Biochemist: The target is aminodeoxychorismate/anthranilate synthase component II from Bacteroidota: MSKKILLLDSYDSFTYNLLQQVKELSDHSIDVVRNDEIAEDDGARYDAFILSPGPGLPDNSGSLKPIIAAHSKTKPMFGVCLGMQAMAEVFGAQLYNLERPLHGISTTIELKKDKMFKDVPTTLKVGRYHSWAVDPEHLPNDFLITGRDGNGVPMAMRHEALPLYAVQFHPESILTEQGGKIIKNFLDTL

The starting minibinder is: NEPEYREEIHRFAEDAQKYAYENFGAEDAARVFYLLYQLEMQLFEGNFEEVEELRQQIIEYIEER

This is the structural model for those sequences.
Amino acid sequence: MSKKILLLDSYDSFTYNLLQQVKELSDHSIDVVRNDEIAEDDGARYDAFILSPGPGLPDNSGSLKPIIAAHSKTKPMFGVCLGMQAMAEVFGAQLYNLERPLHGISTTIELKKDKMFKDVPTTLKVGRYHSWAVDPEHLPNDFLITGRDGNGVPMAMRHEALPLYAVQFHPESILTEQGGKIIKNFLDTL
Amino acid sequence: NEPEYREEIHRFAEDAQKYAYENFGAEDAARVFYLLYQLEMQLFEGNFEEVEELRQQIIEYIEER
Repeated sequence: MSKKILLLDSYDSFTYNLLQQVKELSDHSIDVVRNDEIAEDDGARYDAFILSPGPGLPDNSGSLKPIIAAHSKTKPMFGVCLGMQAMAEVFGAQLYNLERPLHGISTTIELKKDKMFKDVPTTLKVGRYHSWAVDPEHLPNDFLITGRDGNGVPMAMRHEALPLYAVQFHPESILTEQGGKIIKNFLDTL
Repeated sequence: NEPEYREEIHRFAEDAQKYAYENFGAEDAARVFYLLYQLEMQLFEGNFEEVEELRQQIIEYIEER
């Protein structure tokens, strides 16, 4: 049965790519709404959420954290870049600033076997556009790190019980190998 | 005023994303997306002169292809 997805847009330069891939990979309906043009209660209309990348930090991102706080206990969510950071913070994690920001760079990461990575190699080149990351020393125990780069920076995570998944890299980017499969794997859980 | 300017830039960015996705090969599209990423960061920070410089760079890149 098709679901209704909210793509919560944090003013991201890749939102159209992400939107088109979701449309191509499923029969679900999808609304794109900017993070300051929706209230957290309006999230109740949706069955699932995709949380876009965006500039800045989660606290400066309109309804991003409020939407996660209101609906993450009951509805599936897929966080990308800023969306991962916001999801982690809502659950009590901290972020840290990378010593060298990564903007438009492809790096190799190692993934754990996980349902989000069905048919995806465990070594993967991914596109990165971030200067902040989730601090693994302050990530709540109910989140599992499912991918890391060569320096140990968390690159993917999921909640152990709730249908919450996130990646720090950009699966919609042409710099990311197999990004479409990762997006499809989330959509298949709906 | 500033809210109207920000919306103008967001609409430009959306249009450029769509154009590059639909009309360019992978390398040209990636270059446009990278410039747009920089533009959105500068807009968030309120660096409007840098935003205009980047907007012009994006326009020129698209027109040269």

Where do they meet?

Structural biologist: Two binder helices lie across the target's helical F14, Y16 and N17, strand residues R34, H103 and Y129, and loops around Y11–S13, P55–G56 and S173–L175. All structures and binding effects here are computed, not measured.

Biochemist: What does H10R do in the binder's first helix?

Structural biologist: It is predicted to be strongly deleterious. Histidine packs against target Y11, whereas the arginine variant has no reliable pose. A long cation may fit poorly there, near target R34.

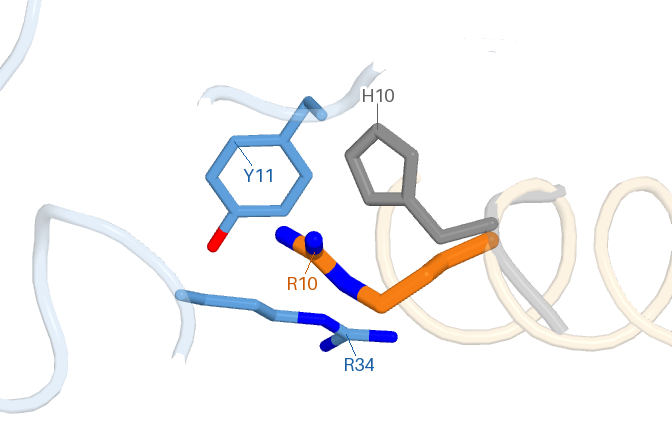
H10R overlaid on the earlier pose near target Y11 and R34, with the old side chain gray, the new one orange and target residues blue. In every panel, a dashed line is a polar contact in that particular model; the text counts only contacts that most of the models share.

Biochemist: And F33E, in the second helix?

Structural biologist: That is predicted to bind better and becomes the working design. Phenylalanine packs against target F14 and N17. Glutamate keeps the F14 contact, reaches S173 and I174, and hydrogen-bonds to N17, S173 and the I174 backbone. That loop seems to offer donors a phenyl ring cannot use. Elsewhere, binder E14 loses its salt bridge to target R34.

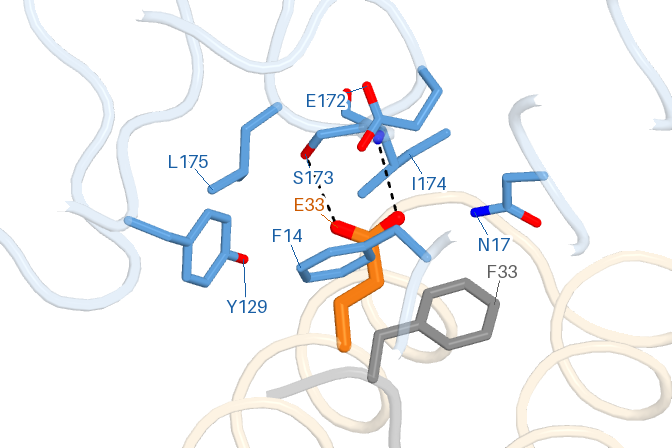
F33E beside target F14, N17, S173 and I174.

Biochemist: What about Q17L+E33P+L36Q+F44R?

Structural biologist: Predicted binding is far worse, with no dependable pose. The variant removes binder Q17's hydrogen bonds to the target backbone, E33's to the S173 loop, and the F44 ring lying on target P55 and G56. L36 only grazes target S13. Proline could also distort the helix, but the causes cannot be separated.

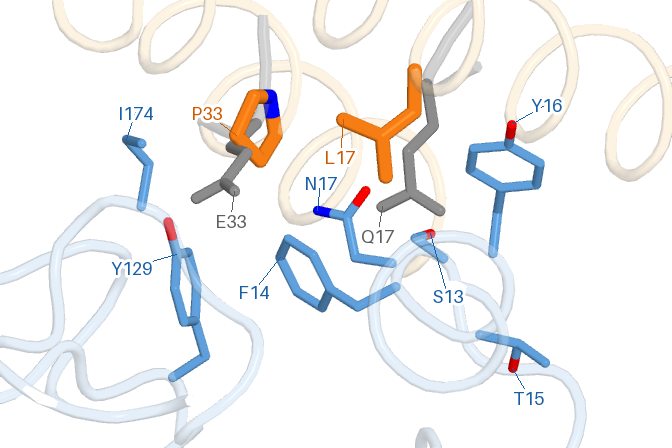
E33P and Q17L overlaid on the earlier pose near target F14, Y16, N17 and I174.

Biochemist: How does E8R+E14R+E40Q fare?

Structural biologist: The set is predicted to be beneficial, so it joins F33E in the working design. Binder E40 sits near target D12, a like charge. Glutamine removes that pairing while still hydrogen-bonding to target S13 and packing on P55. Position 8 has no stable contact either way, and R14 now approaches target R34, another like charge. Relief near D12 is plausible, though no mutation is isolated.

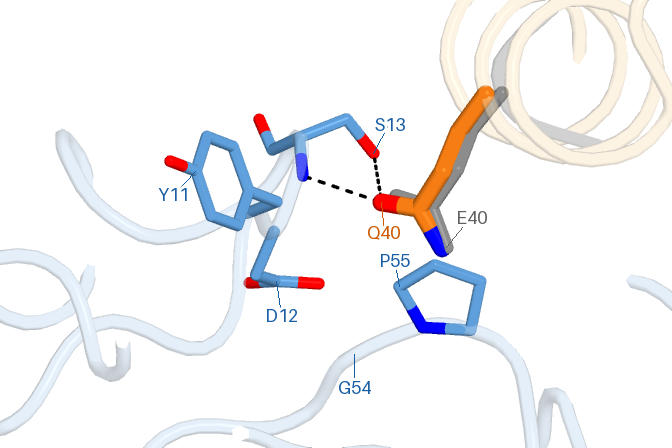
E40Q beside target D12, S13 and P55.

Biochemist: And E22Y+A26L+A30G+Q40L?

Structural biologist: That variant is predicted to bind worse. L40 touches target S13 but cannot supply glutamine's hydrogen bonds. Y22 trades a hydrogen bond to target Y16 for contacts with Q20 and E24. L26 packs on target I174 as alanine does, while position 30 stays peripheral. Lost polar contacts, or glycine weakening the helix, could be responsible.

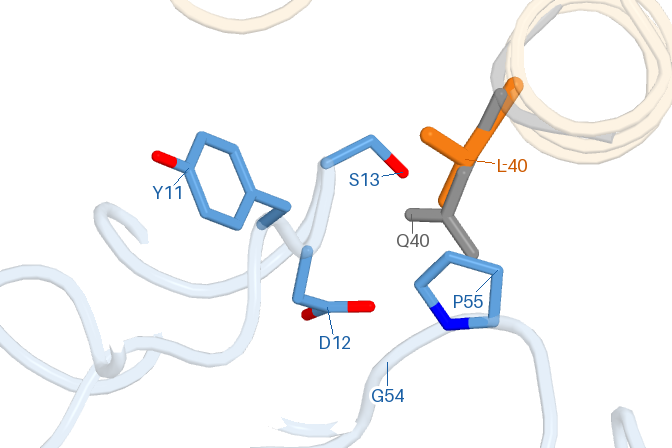
Q40L beside target D12, S13 and P55.

Biochemist: What happens with R14M+E22Q+E33N+Q38N?

Structural biologist: The prediction is strongly deleterious, and no credible pose emerges. Methionine removes the like charge near target R34, but binder E22, bonded to target Y16, also changes, as does Q38, which brushes target H103. N33 is shorter than glutamate and uncharged, so it may miss the S173 loop. That is only one candidate cause.

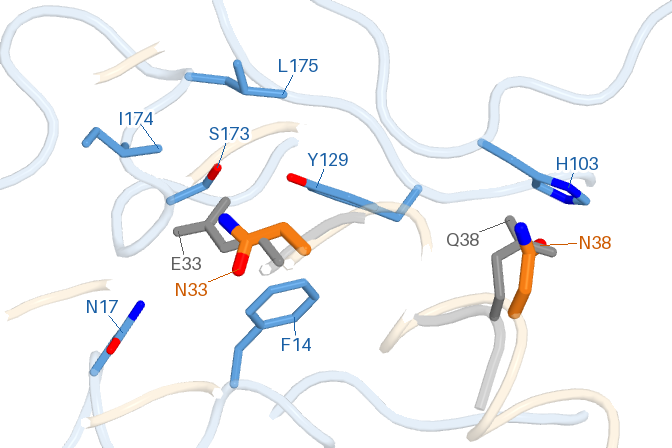
E33N and Q38N near target F14, H103, S173 and I174.

Biochemist: What about Q17E+E33P+Y34L?

Structural biologist: It is predicted to bind far worse, without a trustworthy pose. Binder Y34 only skims target H103, G104 and Y129. Glutamate at 17 lacks glutamine's amide donor, and proline cannot reproduce E33's hydrogen bonds. Both failed proline variants also change position 17, so proline alone cannot be blamed.

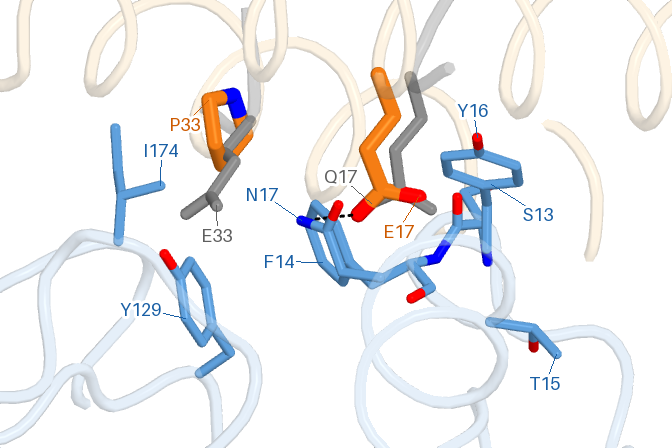
Q17E and E33P near target F14, Y16, N17 and I174.

Biochemist: And E7A+E22D+E33D?

Structural biologist: A large deleterious effect is predicted. A7 loses the salt bridge to target R34, and D22 loses the hydrogen bond to target Y16. D33 still touches target F14 but no longer bonds to S173 or I174. Aspartate keeps the charge, so reach appears to matter, although these losses come together.

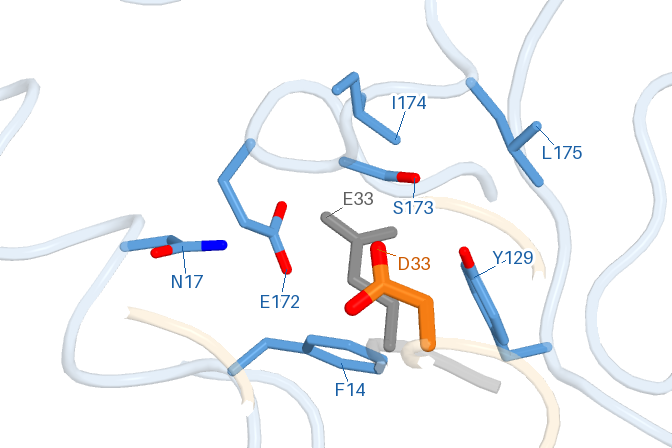
E33D beside target F14, S173 and I174.

Biochemist: How about E7Q+Y21M+E22N+E33T?

Structural biologist: Modelled binding is much worse, and the binder has no convincing placement. Q7 removes the charge facing target R34. M21 replaces a ring that packs on target Y16, N17 and Q20 and hydrogen-bonds to E24. N22 and T33 shorten side chains that bond to target Y16 and the S173 loop, respectively. Any of these could contribute.

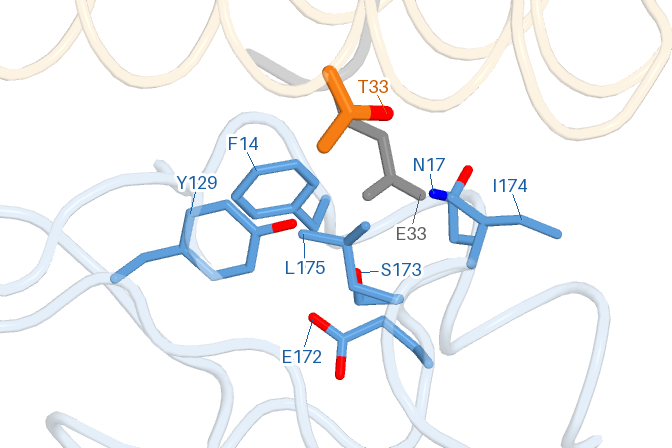
E33T near target F14, S173 and I174.

Biochemist: What does Q17N do alone?

Structural biologist: It is predicted to be neutral, so the working design keeps glutamine. Q17 bonds to the backbone of target S13, Y16 and N17 and packs on F14, Y16 and N17. The shorter asparagine only hydrogen-bonds to target N17. Glutamine's network therefore seems less important than it looks.

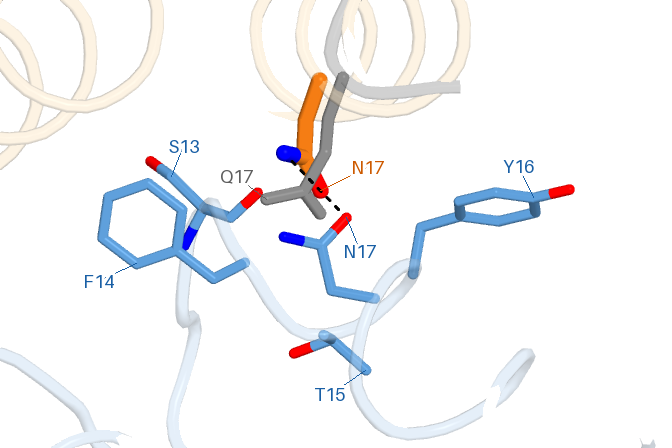
Q17N beside target S13, F14, Y16 and N17.

Biochemist: And E33Q alone?

Structural biologist: It is predicted to bind worse. Glutamine keeps the contact with target F14 but loses the hydrogen bonds to S173 and the I174 backbone, and new bonds from binder Y37 to target H103 and Y129 do not compensate. Since the length is similar, the loop seems to prefer a carboxylate, whose oxygens both accept hydrogen bonds.

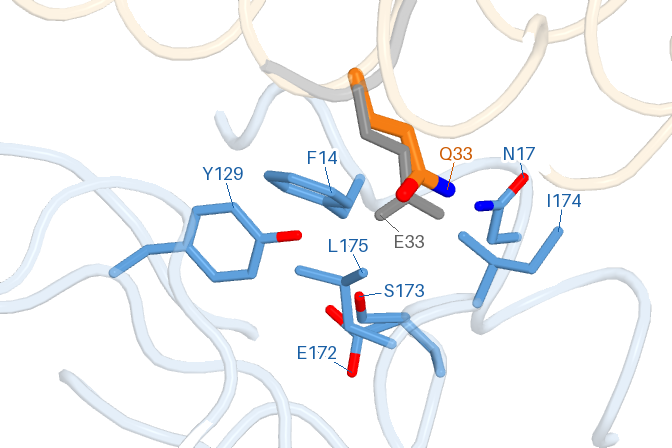
E33Q beside target F14, S173 and I174.

Biochemist: What about F44R by itself?

Structural biologist: That is predicted to be strongly deleterious. Phenylalanine covers target P55 and G56, while arginine touches only P55. A flat, nonpolar ring probably suits this proline and exposed backbone better than a flexible charge. This mutation could also account for much of the predicted loss in the earlier variant containing it.

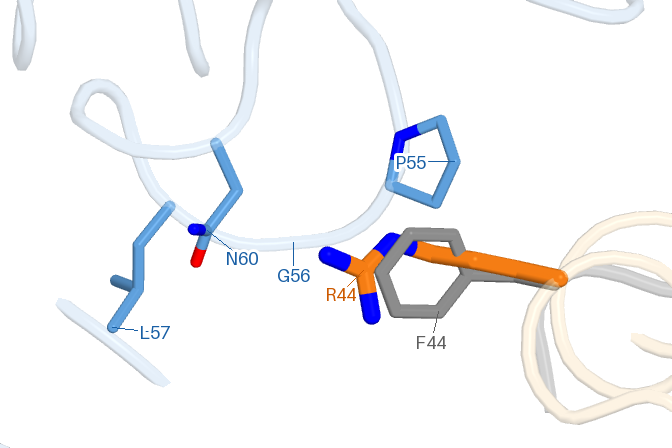
F44R beside target P55 and G56.

Biochemist: And E7K?

Structural biologist: Predicted binding is worse. Glutamate forms a salt bridge with target R34, whereas lysine finds no lasting contact. Binder Y37 and M41 gain contacts with target H103, but the lost charge pairing apparently outweighs them.

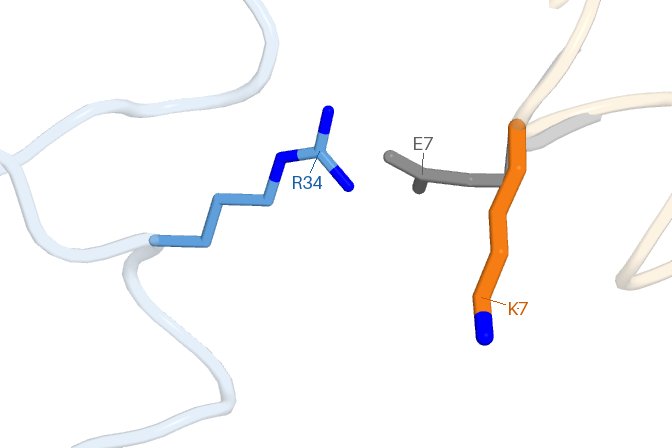
E7K near target R34.

Biochemist: How does A13M+A26K+Y34K+L36I do?

Structural biologist: The combination is predicted to be beneficial and enters the working design. Binder M13 packs on target S13, where alanine makes no stable contact. K26 retains packing on target I174. K34 only grazes target G104 and Y129, and I36 brushes S13 and F14. Meanwhile, binder Q17 loses backbone bonds to target S13 and Y16. Methionine's added packing may help, but the credit belongs to the set.

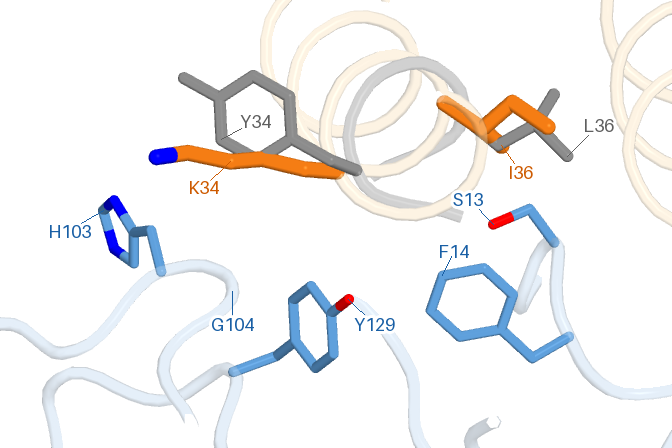
Y34K and L36I near target S13, F14, G104 and Y129.

Biochemist: And H10Q+Q17L+Y37M?

Structural biologist: The predicted effect is neutral, and the working design stands. Q10 loosens the contact with target Y11, and L17 packs on target F14 as glutamine does. M37 keeps target Y129 but exchanges H103 for F14. Binder E33 also loses its bond to the target I174 backbone. These positions seem to allow some substitution, though gains and losses could cancel.

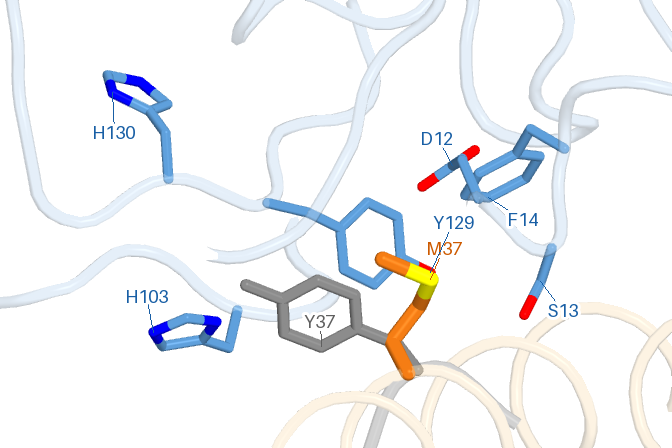
Y37M beside target F14, H103 and Y129.

Biochemist: Which design is best overall?

Structural biologist: The one carrying E8R+A13M+E14R+A26K+F33E+Y34K+L36I+E40Q. It is predicted to bind far better than the start, with a confidently modelled interface.

Its sequence is: NEPEYRERIHRFMRDAQKYAYENFGKEDAARVEKLIYQLQMQLFEGNFEEVEELRQQIIEYIEER

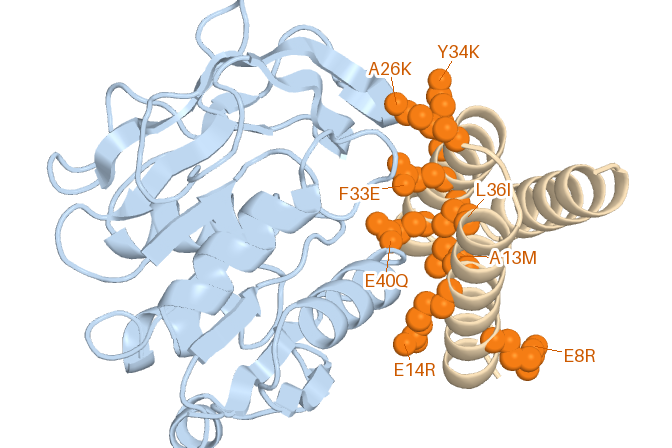
The final complex, with the target pale blue, the binder pale orange and side chains that differ from the start shown as orange spheres.

Biochemist: What does this target want from a binder?

Structural biologist: The predictions favor glutamate at binder position 33, packing on target F14 and, in the final model, hydrogen-bonding to Y129, S173 and the I174 backbone. They also favor an acid at 7 facing target R34 and an aromatic ring at 44 over target P55 and G56.

With less direct evidence, they favor a neutral amide at 40, bonding to target S13 without repelling D12. Supporting packing comes from binder H10 on target Y11, M13 on S13, Y21 and K26 on I174, and Y37 on H103 and Y129. Position 17 appears fairly tolerant.

The predictions argue against arginine at 10 or 44, lysine at 7, and neutralizing E33. Shorter residues and proline at 33 also fare badly, though only alongside other mutations.